Designing a minibinder against a bacterial thioesterase domain-containing protein

Target sequence: MNPESAHLISKAISGPFAKHLSISVVEAKTGHAVLEMPIGKIHKEIDGKVSYGAIVALADTTIGIGARTVMGKGEESATLEIQIIQLEQTSASHLISNSIIRREDDMLITGTVTVSDKHGNEIAIGQGTFAIFQANQSPTHIKTSAPS

Starting binder sequence: SLFFFRSRPEQVFRLALAELNRDPDESAERIKAAAIAAYGDKMDEEDIKWYVDYTIKVYRYKYGRR

Predicted structure:
């Protein structure tokens, strides 16, 4: 994983929503990311079960971080689709999320994700497809590189 | 990611994708007009058009029948 990807990964999880949910990166390497989310009051529904929305946020972030590990300098991504299926409700105090990412070509990244508790129980699974943008090929980038 | 940092190119992509999801046959010209209306004061219009065209290409590559 290149230094720019490491920097962008750190920046992505430093935002207010990731901080609010206490999402952090355990590991990120080419084609792979592991994130964790300790469960507090803000993550729970009235019945004490972990919110589906919180689980989705963790899974989505895990795929997104993983996608960054297979992208190069000047590349950006955006979600085309993501599907998350919750397999069981959970009262776990901590969730772990693992993504496996494949770069299909210069246009598409695909990935899968599994959210588990610390005992290895699978809480949710998902998959996503992401578009790759080449920011250095936009008209403004080309024009600013030309003599004027 | 669906929930975190959004660059200007990603914002244009997501607008164009939303238009295509509403109507896969929507014209590139109408999508570009909508994107320019939303982001024309924040980005160069030629870049907006370029990102819309790219979004349409990616959409059809992934979801197209042709």
């Amino acid at each position: 994983m290149n230094p720019e990807s490491a920097h962008l990964i750190s920046k992505a999880i430093s935002g207010p929503f990731a901080k609010h949910l206490s999402i952090s990166v355990v590991e990120a390497k080419t084609g792979h990311a592991v994130l964790e989310m300790p469960i507090g009051k803000i993550h729970k529904e009235i019945d004490g079960k972990v919110s589906y929305g919180a689980i989705v946020a963790l899974a989505d972030t895990t795929i997104g971080i993983g996608a960054r590990t297979v992208m190069g300098k000047g590349e950006e991504s955006a979600t085309l689709e993501i599907q998350i299926i919750q397999l069981e409700q959970t009262s776990a105090s901590h969730l772990i999320s693992n993504s496996i990412i494949r770069r299909e070509d210069d246009m598409l990244i695909t990935g899968t994700v599994t959210v588990s508790d610390k005992h290895g129980n699978e809480i949710a699974i998902g998959q996503g497809t992401f578009a790759i943008f080449q920011a250095n090929q936009s008209p403004t980038h080309i024009k600013t590189s030309a003599p004027s | 990611s669906l929930f975190f940092f959004r660059s200007r190119p990603e914002q244009v992509f997501r607008l164009a994708l939303a238009e295509l999801n509403r109507d896969p046959d929507e014209s590139a010209e109408r999508i570009k007009a909508a994107a320019i209306a939303a982001y024309g004061d924040k980005m160069d219009e030629e870049d907006i058009k370029w990102y819309v065209d790219y979004t349409i290409k990616v959409y059809r590559y992934k979801y197209g029948r042709r």

Every structure and binding effect described here is a computed prediction, and none has been measured.

Do P9F and E46S together reduce the starting binder's predicted hold on the target? Yes, by a lot. Binder Pro9, in the first helix, grazes target Glu76 and Phe133, while binder Glu46, in the third, rests on target Pro139. The variant cannot be placed reliably, and neither substitution can be singled out, so the starting design remains the incumbent.

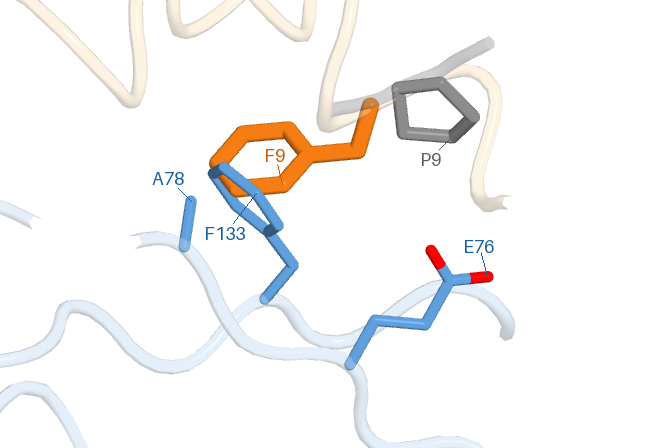
P9F is laid onto the earlier pose near target Glu76, Ala78 and Phe133, with the old side chain gray, the new one orange and target residues blue. Throughout, dashed lines are the polar contacts of just the one model drawn; the description keeps to bonds found in a majority of the models.

Do S1G and E10Q make this a weaker binder in the model? Yes, a weaker one. Binder Ser1 hydrogen-bonds to target Asp60, and binder Glu10 lies against target Ala78. Glycine removes a hydroxyl and glutamine removes a charge. Either could matter, but the variant's pose is too uncertain to say which.

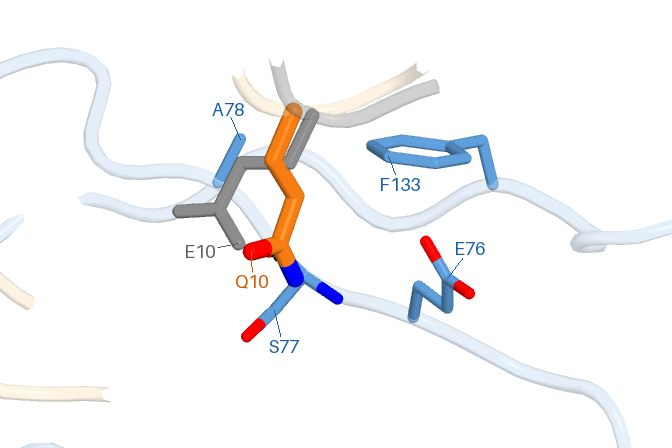
E10Q is shown with target Glu76, Ser77, Ala78 and Phe133.

Does R14Q enhance predicted binding? Yes, it does. Binder Arg14, in the first helix, has no lasting contact, whereas Gln14 hydrogen-bonds to the backbone of target Thr79. The shorter, neutral amide probably suits the polar backbone of this strand. The binder's opening loop also adjusts: Ser1 gains a backbone hydrogen bond to Thr79, and Phe4 trades target Phe17 and Ala18 for Gly64 and Ile65. R14Q joins the incumbent.

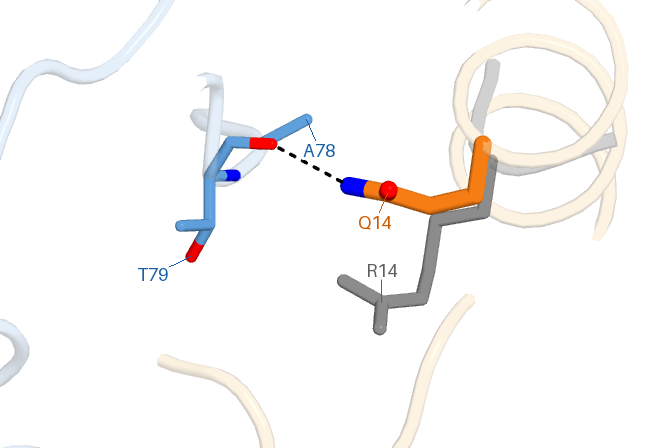
R14Q is shown with target Ala78 and Thr79.

Is P9F on its own bad news for predicted binding? Yes, very bad news. In the incumbent, binder Pro9 sits against target Phe133, and with phenylalanine there no dependable pose emerges. Proline is compact and restricts the backbone near the start of the helix, so its shape or its rigidity may be needed. P9F alone could account for the first trial's loss.

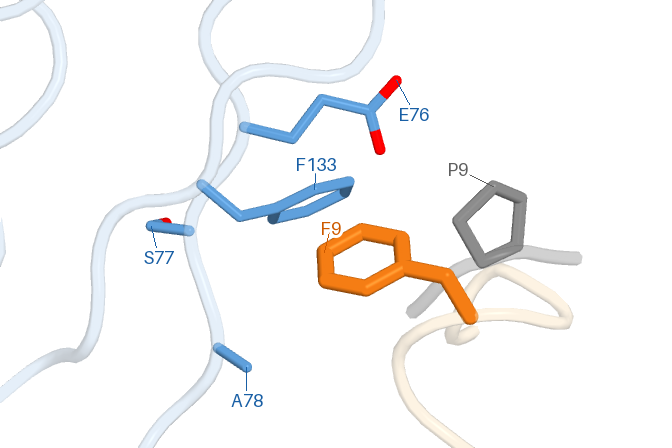
P9F is shown with target Glu76, Ser77, Ala78 and Phe133.

Is the variant with E10Y and E46N predicted to be better, worse or tied? Much worse. Binder Glu10 only skims target Ser77, Ala78 and Phe133, and binder Glu46 leans on target Pro139. The substitutions remove negative charge at separate sites and add a bulky ring at one. Without a trustworthy pose, the contacts cannot apportion the damage.

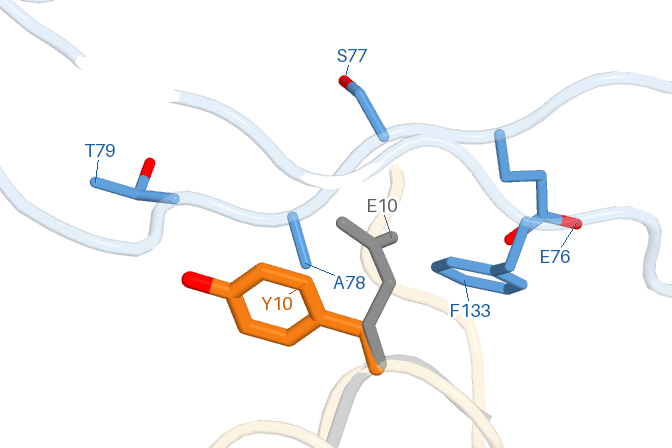
E10Y is laid onto the earlier pose beside target Glu76, Ser77, Ala78, Thr79 and Phe133.

With E10Y alone, is modelled binding tightened or loosened? Greatly loosened, by the look of it. The binder again has no convincing placement, so E46N is not needed to explain the previous result. Glu10's light contacts do not explain so large an effect. Both Gln10 and Tyr10 appear in losing variants, which hints that the acidic group matters.

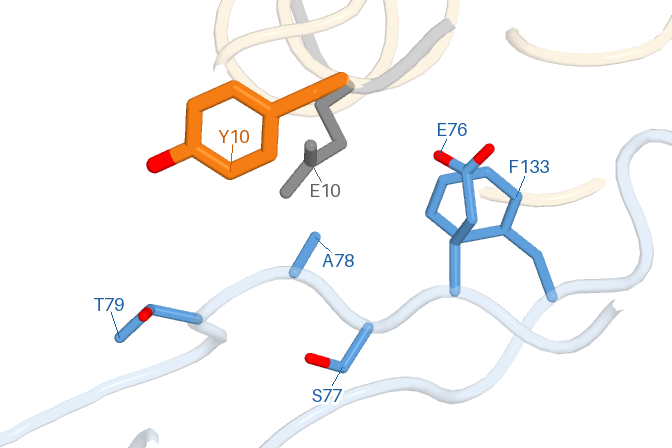
E10Y, tried alone, is laid onto the earlier pose near target Ser77, Ala78 and Phe133.

Do S1R and K62L reduce the predicted hold? Yes, severely. Binder Ser1 hydrogen-bonds to target Asp60 and, through its backbone, to Thr79. Binder Lys62, late in the third helix, lies along target Leu108 and Thr129. Arginine might seem a match for Asp60, and leucine for Leu108, yet the model finds no reliable complex. Which substitution is responsible stays open.

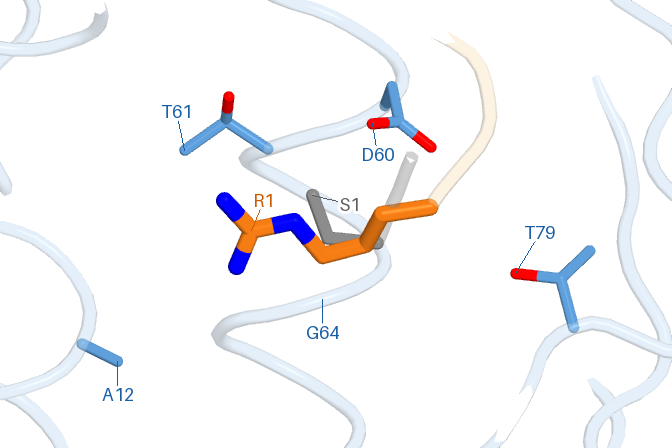
S1R is shown with target Ala12, Asp60, Thr61, Gly64 and Thr79.

Do F13Y and Y54K yield a weaker binder in the model? Yes, a far weaker one. Binder Phe13 nestles against target Ala78, Leu80 and Ala131, while Tyr13 keeps Ala78 but exchanges the others for Phe133. A hydroxyl is plausibly unwelcome on this nonpolar patch. Binder Tyr54 touches target Ile132 and Phe133 and hydrogen-bonds to the Ile132 backbone, whereas Lys54 finds no regular partner. Both sites change, so neither can take all the blame.

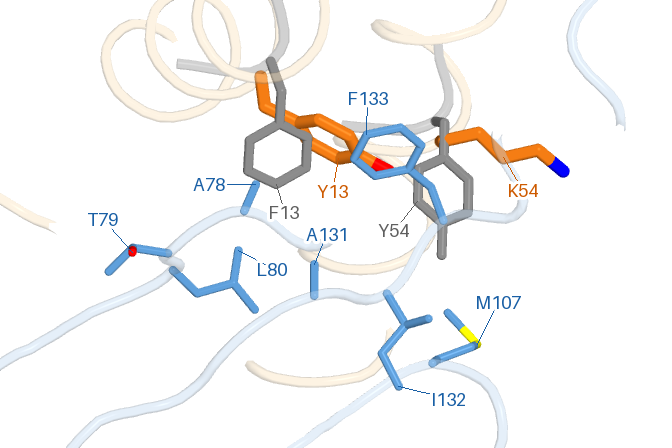
F13Y and Y54K are shown with target residues including Ala78, Leu80, Ala131, Ile132 and Phe133.

Do E46S and K62Y enhance predicted binding? Yes, they do. Binder Ser46 keeps the contact that Glu46 made with target Pro139. Binder Tyr62 retains lysine's contacts with target Leu108 and Thr129, extends to Leu80 and Glu81, and hydrogen-bonds to Glu81 and Thr129. Binder Arg66 also gains a salt bridge with Glu81. A ring tipped with a hydroxyl suits this mix of greasy and polar groups, making Tyr62 the likelier contributor, though it is not tested alone. Both substitutions enter the incumbent.

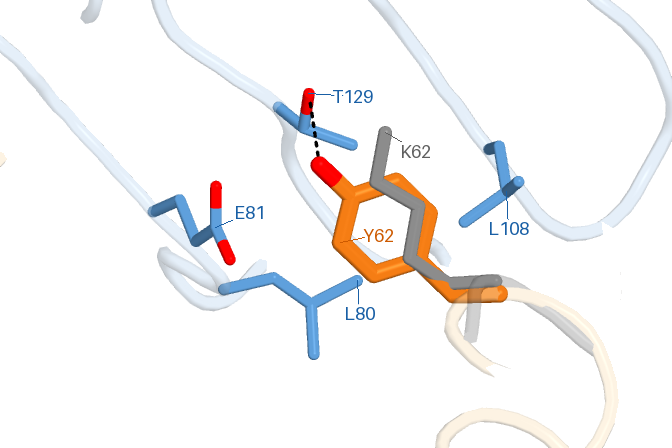
K62Y is shown with target Leu80, Glu81, Leu108 and Thr129.

Are F4W and P9F bad news for modelled binding? Yes, decidedly. Binder Phe4, now against target Ala12 and Thr61, becomes a tryptophan that meets Phe17 instead. Binder Phe9 keeps proline's contact with target Phe133 and adds Ala78, but farther away, binder Asp44 and Asp47 lose their packing with target Thr140. Given its earlier result, P9F is the main suspect, and a new local contact evidently does not guarantee a better complex.

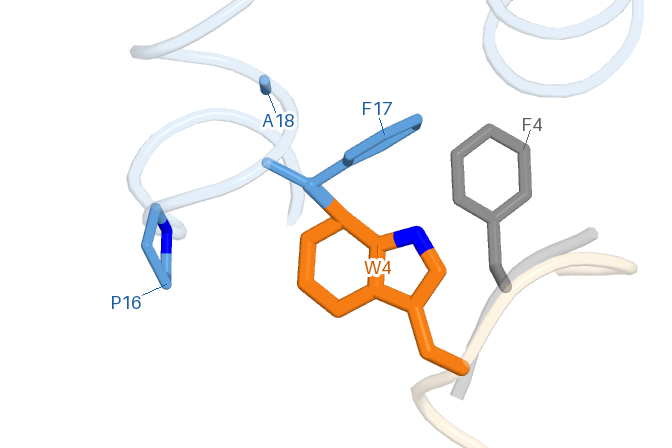
F4W is shown near target Pro16, Phe17 and Ala18, with the old binder laid onto the new pose.

Do P9F and Y63F come out better, worse or tied in the prediction? Far worse, with no credible pose. Binder Pro9 again gives up its place against target Phe133, and Y63F deletes the hydroxyl through which binder Tyr63 bonds to target Glu81. Because P9F is so damaging alone, this trial says little about that hydroxyl's worth.

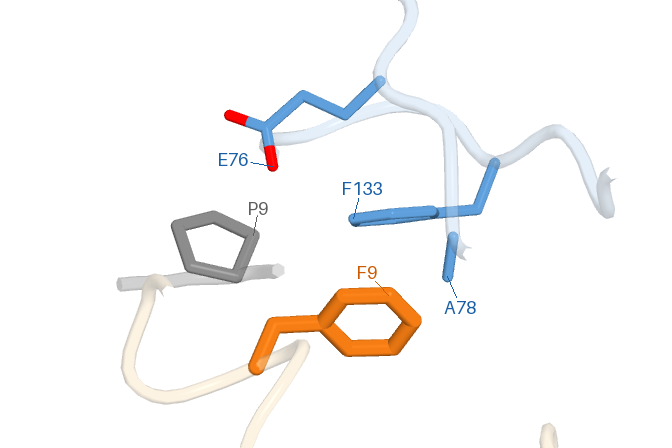
P9F is shown with target Glu76, Ala78 and Phe133.

With S7H and P9M, is predicted binding tightened or loosened? Sharply loosened, it seems. Binder Ser7, in the opening loop, hydrogen-bonds to target Glu76, close to where binder Pro9 meets target Phe133. The variant's position is unresolved. Histidine may contribute, but the result fits the idea that a flexible hydrophobic chain is no better a stand-in for proline than an aromatic ring.

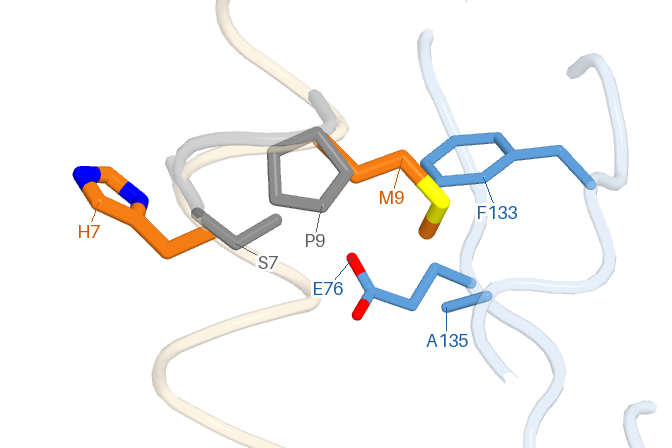
P9M and S7H are laid onto the earlier pose near target Glu76, Phe133 and Ala135.

Does K42E reduce the predicted hold? No, the hold is essentially unaffected. Binder residue 42 lies in a loop and makes no persistent target contact as either lysine or glutamate, which probably explains why reversing its charge matters so little. The incumbent keeps Lys42.

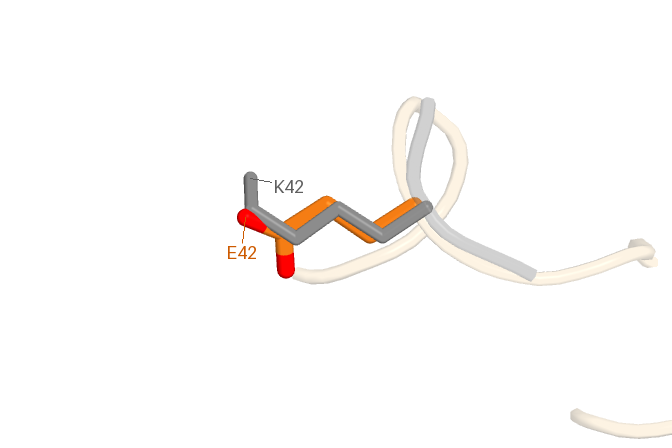
K42E is shown with no target residue close enough to be drawn.

Do S7D and Q14H make a weaker binder in the model? Yes, a weaker one. Binder His14 preserves glutamine's hydrogen bond to the backbone of target Thr79. Binder Asp7, however, replaces serine's hydrogen bond to target Glu76 with a negative charge close to that same acid. Repulsion is the likelier explanation, although the substitutions are not separated.

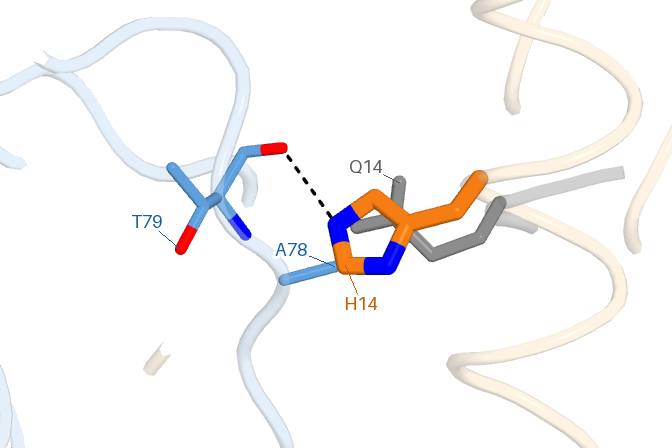
Q14H is shown with target Ala78 and Thr79.

Do F4R and Y54E enhance predicted binding? Yes, they do. Binder Arg4 loses phenylalanine's contacts with target Ala12 and Thr61 and forms no stable replacements. Binder Glu54 still touches target Phe133 but gives up tyrosine's packing and backbone hydrogen bond with Ile132. Binder Val58 moves from target Leu80 to Ala131, and Ser7 loses its bond to target Glu76. These contacts do not explain the gain, but they suggest that neither aromatic ring is essential. Both substitutions are carried into the incumbent.

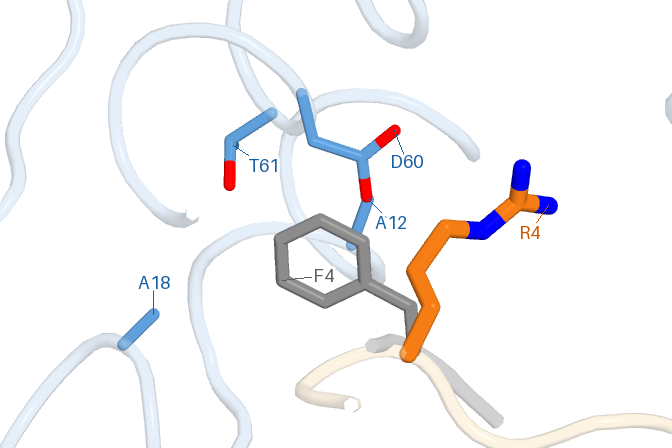
F4R is shown with target Ala12, Ala18, Asp60 and Thr61.

Is Y62H bad news for predicted binding? No, it is neither good nor bad. Binder His62 stays against target Leu80 and Leu108, while losing tyrosine's contacts with Glu81 and Thr129, including the hydrogen bond to Glu81. The tie suggests that a ring covering the leucines matters more than that bond. Tyr62 stays.

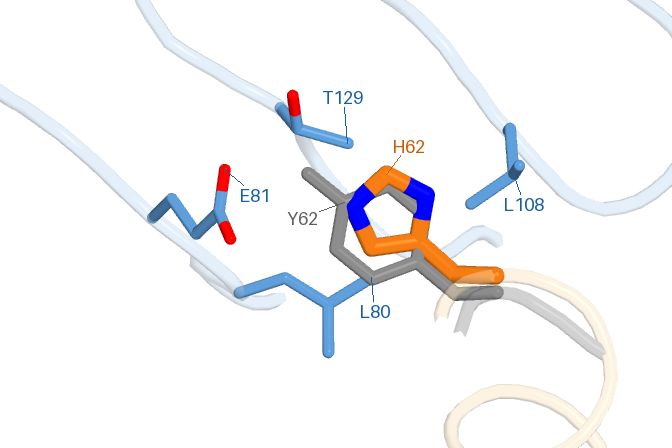
Y62H is shown with target Leu80, Glu81, Leu108 and Thr129.

Is the variant with D44E and E54K computed to be better, worse or tied? Much worse. Binder Asp44, in a loop, rests on target Thr140, which the longer Glu44 only brushes. Binder Lys54 likewise keeps just a faint version of glutamate's contact with target Phe133, and Val58 regains target Leu80. Lys54 now features in two heavy losses, so positive charge may be unwelcome there, but each time another substitution accompanies it.

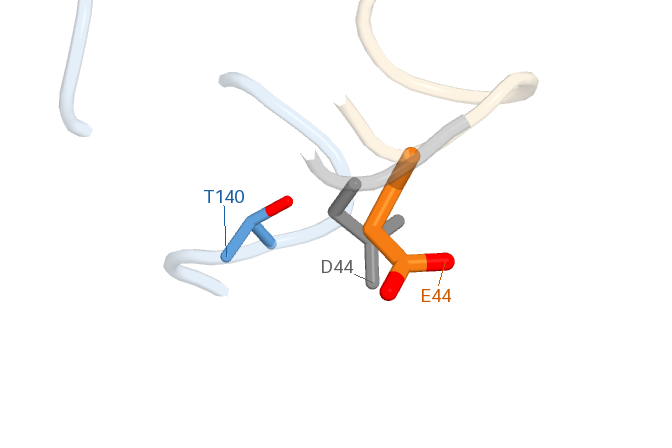
D44E is shown with target Thr140.

With F13R, is modelled binding tightened or loosened? Considerably loosened, by the look of it. Binder Phe13 covers target Ala78, Leu80, Ala131 and Phe133. Arg13 keeps only Phe133 of these and forms a salt bridge with target Glu76. The pose shifts, with binder Tyr51 gaining a hydrogen bond to target Ser138 and binder Phe3 leaving target Asp60. The new polar bonds apparently cannot repay the lost hydrophobic packing, which agrees with the Tyr13 result.

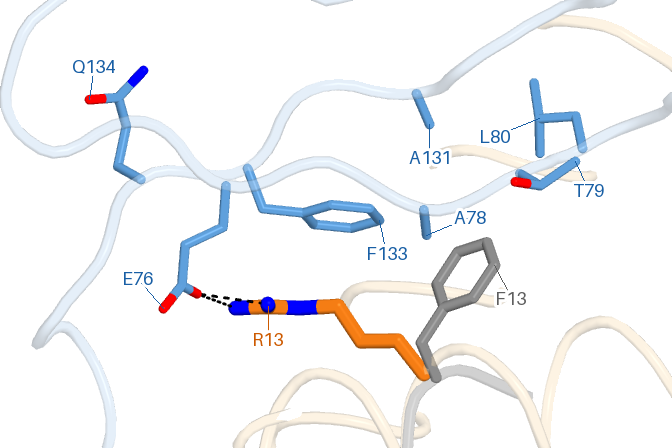
F13R is shown with target residues including Glu76, Ala78, Leu80, Ala131 and Phe133.

The best design overall carries F4R, R14Q, E46S, Y54E and K62Y. It is predicted to bind far better than the starting design, and its interface is modelled with confidence.

Final binder sequence: SLFRFRSRPEQVFQLALAELNRDPDESAERIKAAAIAAYGDKMDESDIKWYVDETIKVYRYYYGRR

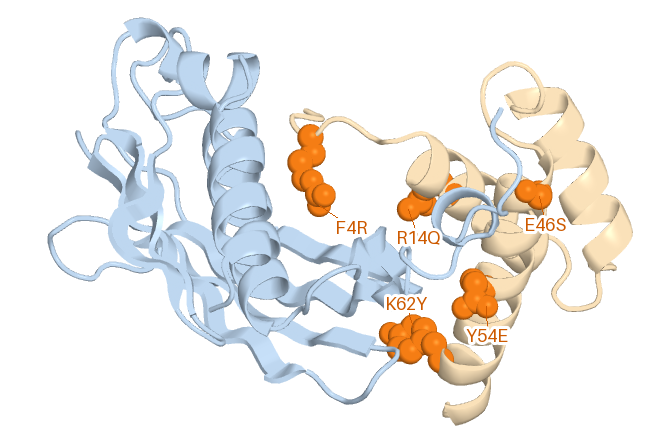
The final complex shows the target in pale blue, the binder in pale orange and the side chains that differ from the start as orange spheres.

The predictions favor a binder that covers the nonpolar strand surface formed by target Ala78, Leu80, Ala131 and Phe133. Binder Phe13 does this best of the residues tried there, supported by Leu17 and Val58. Beside it, they favor a neutral hydrogen-bonding side chain such as Gln14 for the backbone of target Thr79, along with keeping Pro9 and Glu10. At binder position 62, tyrosine or histidine serves against target Leu80 and Leu108, and position 54 accepts glutamate beside target Phe133.

Other modelled contacts extend the interface, though none is tested in isolation. Binder Phe3 meets target Phe17, Ala57 and Asp60. Binder Tyr61 hydrogen-bonds to target Asp105 and lies over Met107 and Leu108, while Tyr63 and Arg66 give target Glu81 a hydrogen bond and a positive charge. Binder Asp44, Ser46, Asp47 and Trp50 hold the target stretch from Gln137 to Thr140, with the acid of Asp47 suiting the polar groups of Thr140.

The predictions weigh most clearly against phenylalanine at binder position 9, tyrosine at 10 and arginine at 13. More tentatively, from paired substitutions, they discourage methionine at 9, tyrosine at 13, lysine at 54, replacing Ser1, and an acid at 7 next to target Glu76.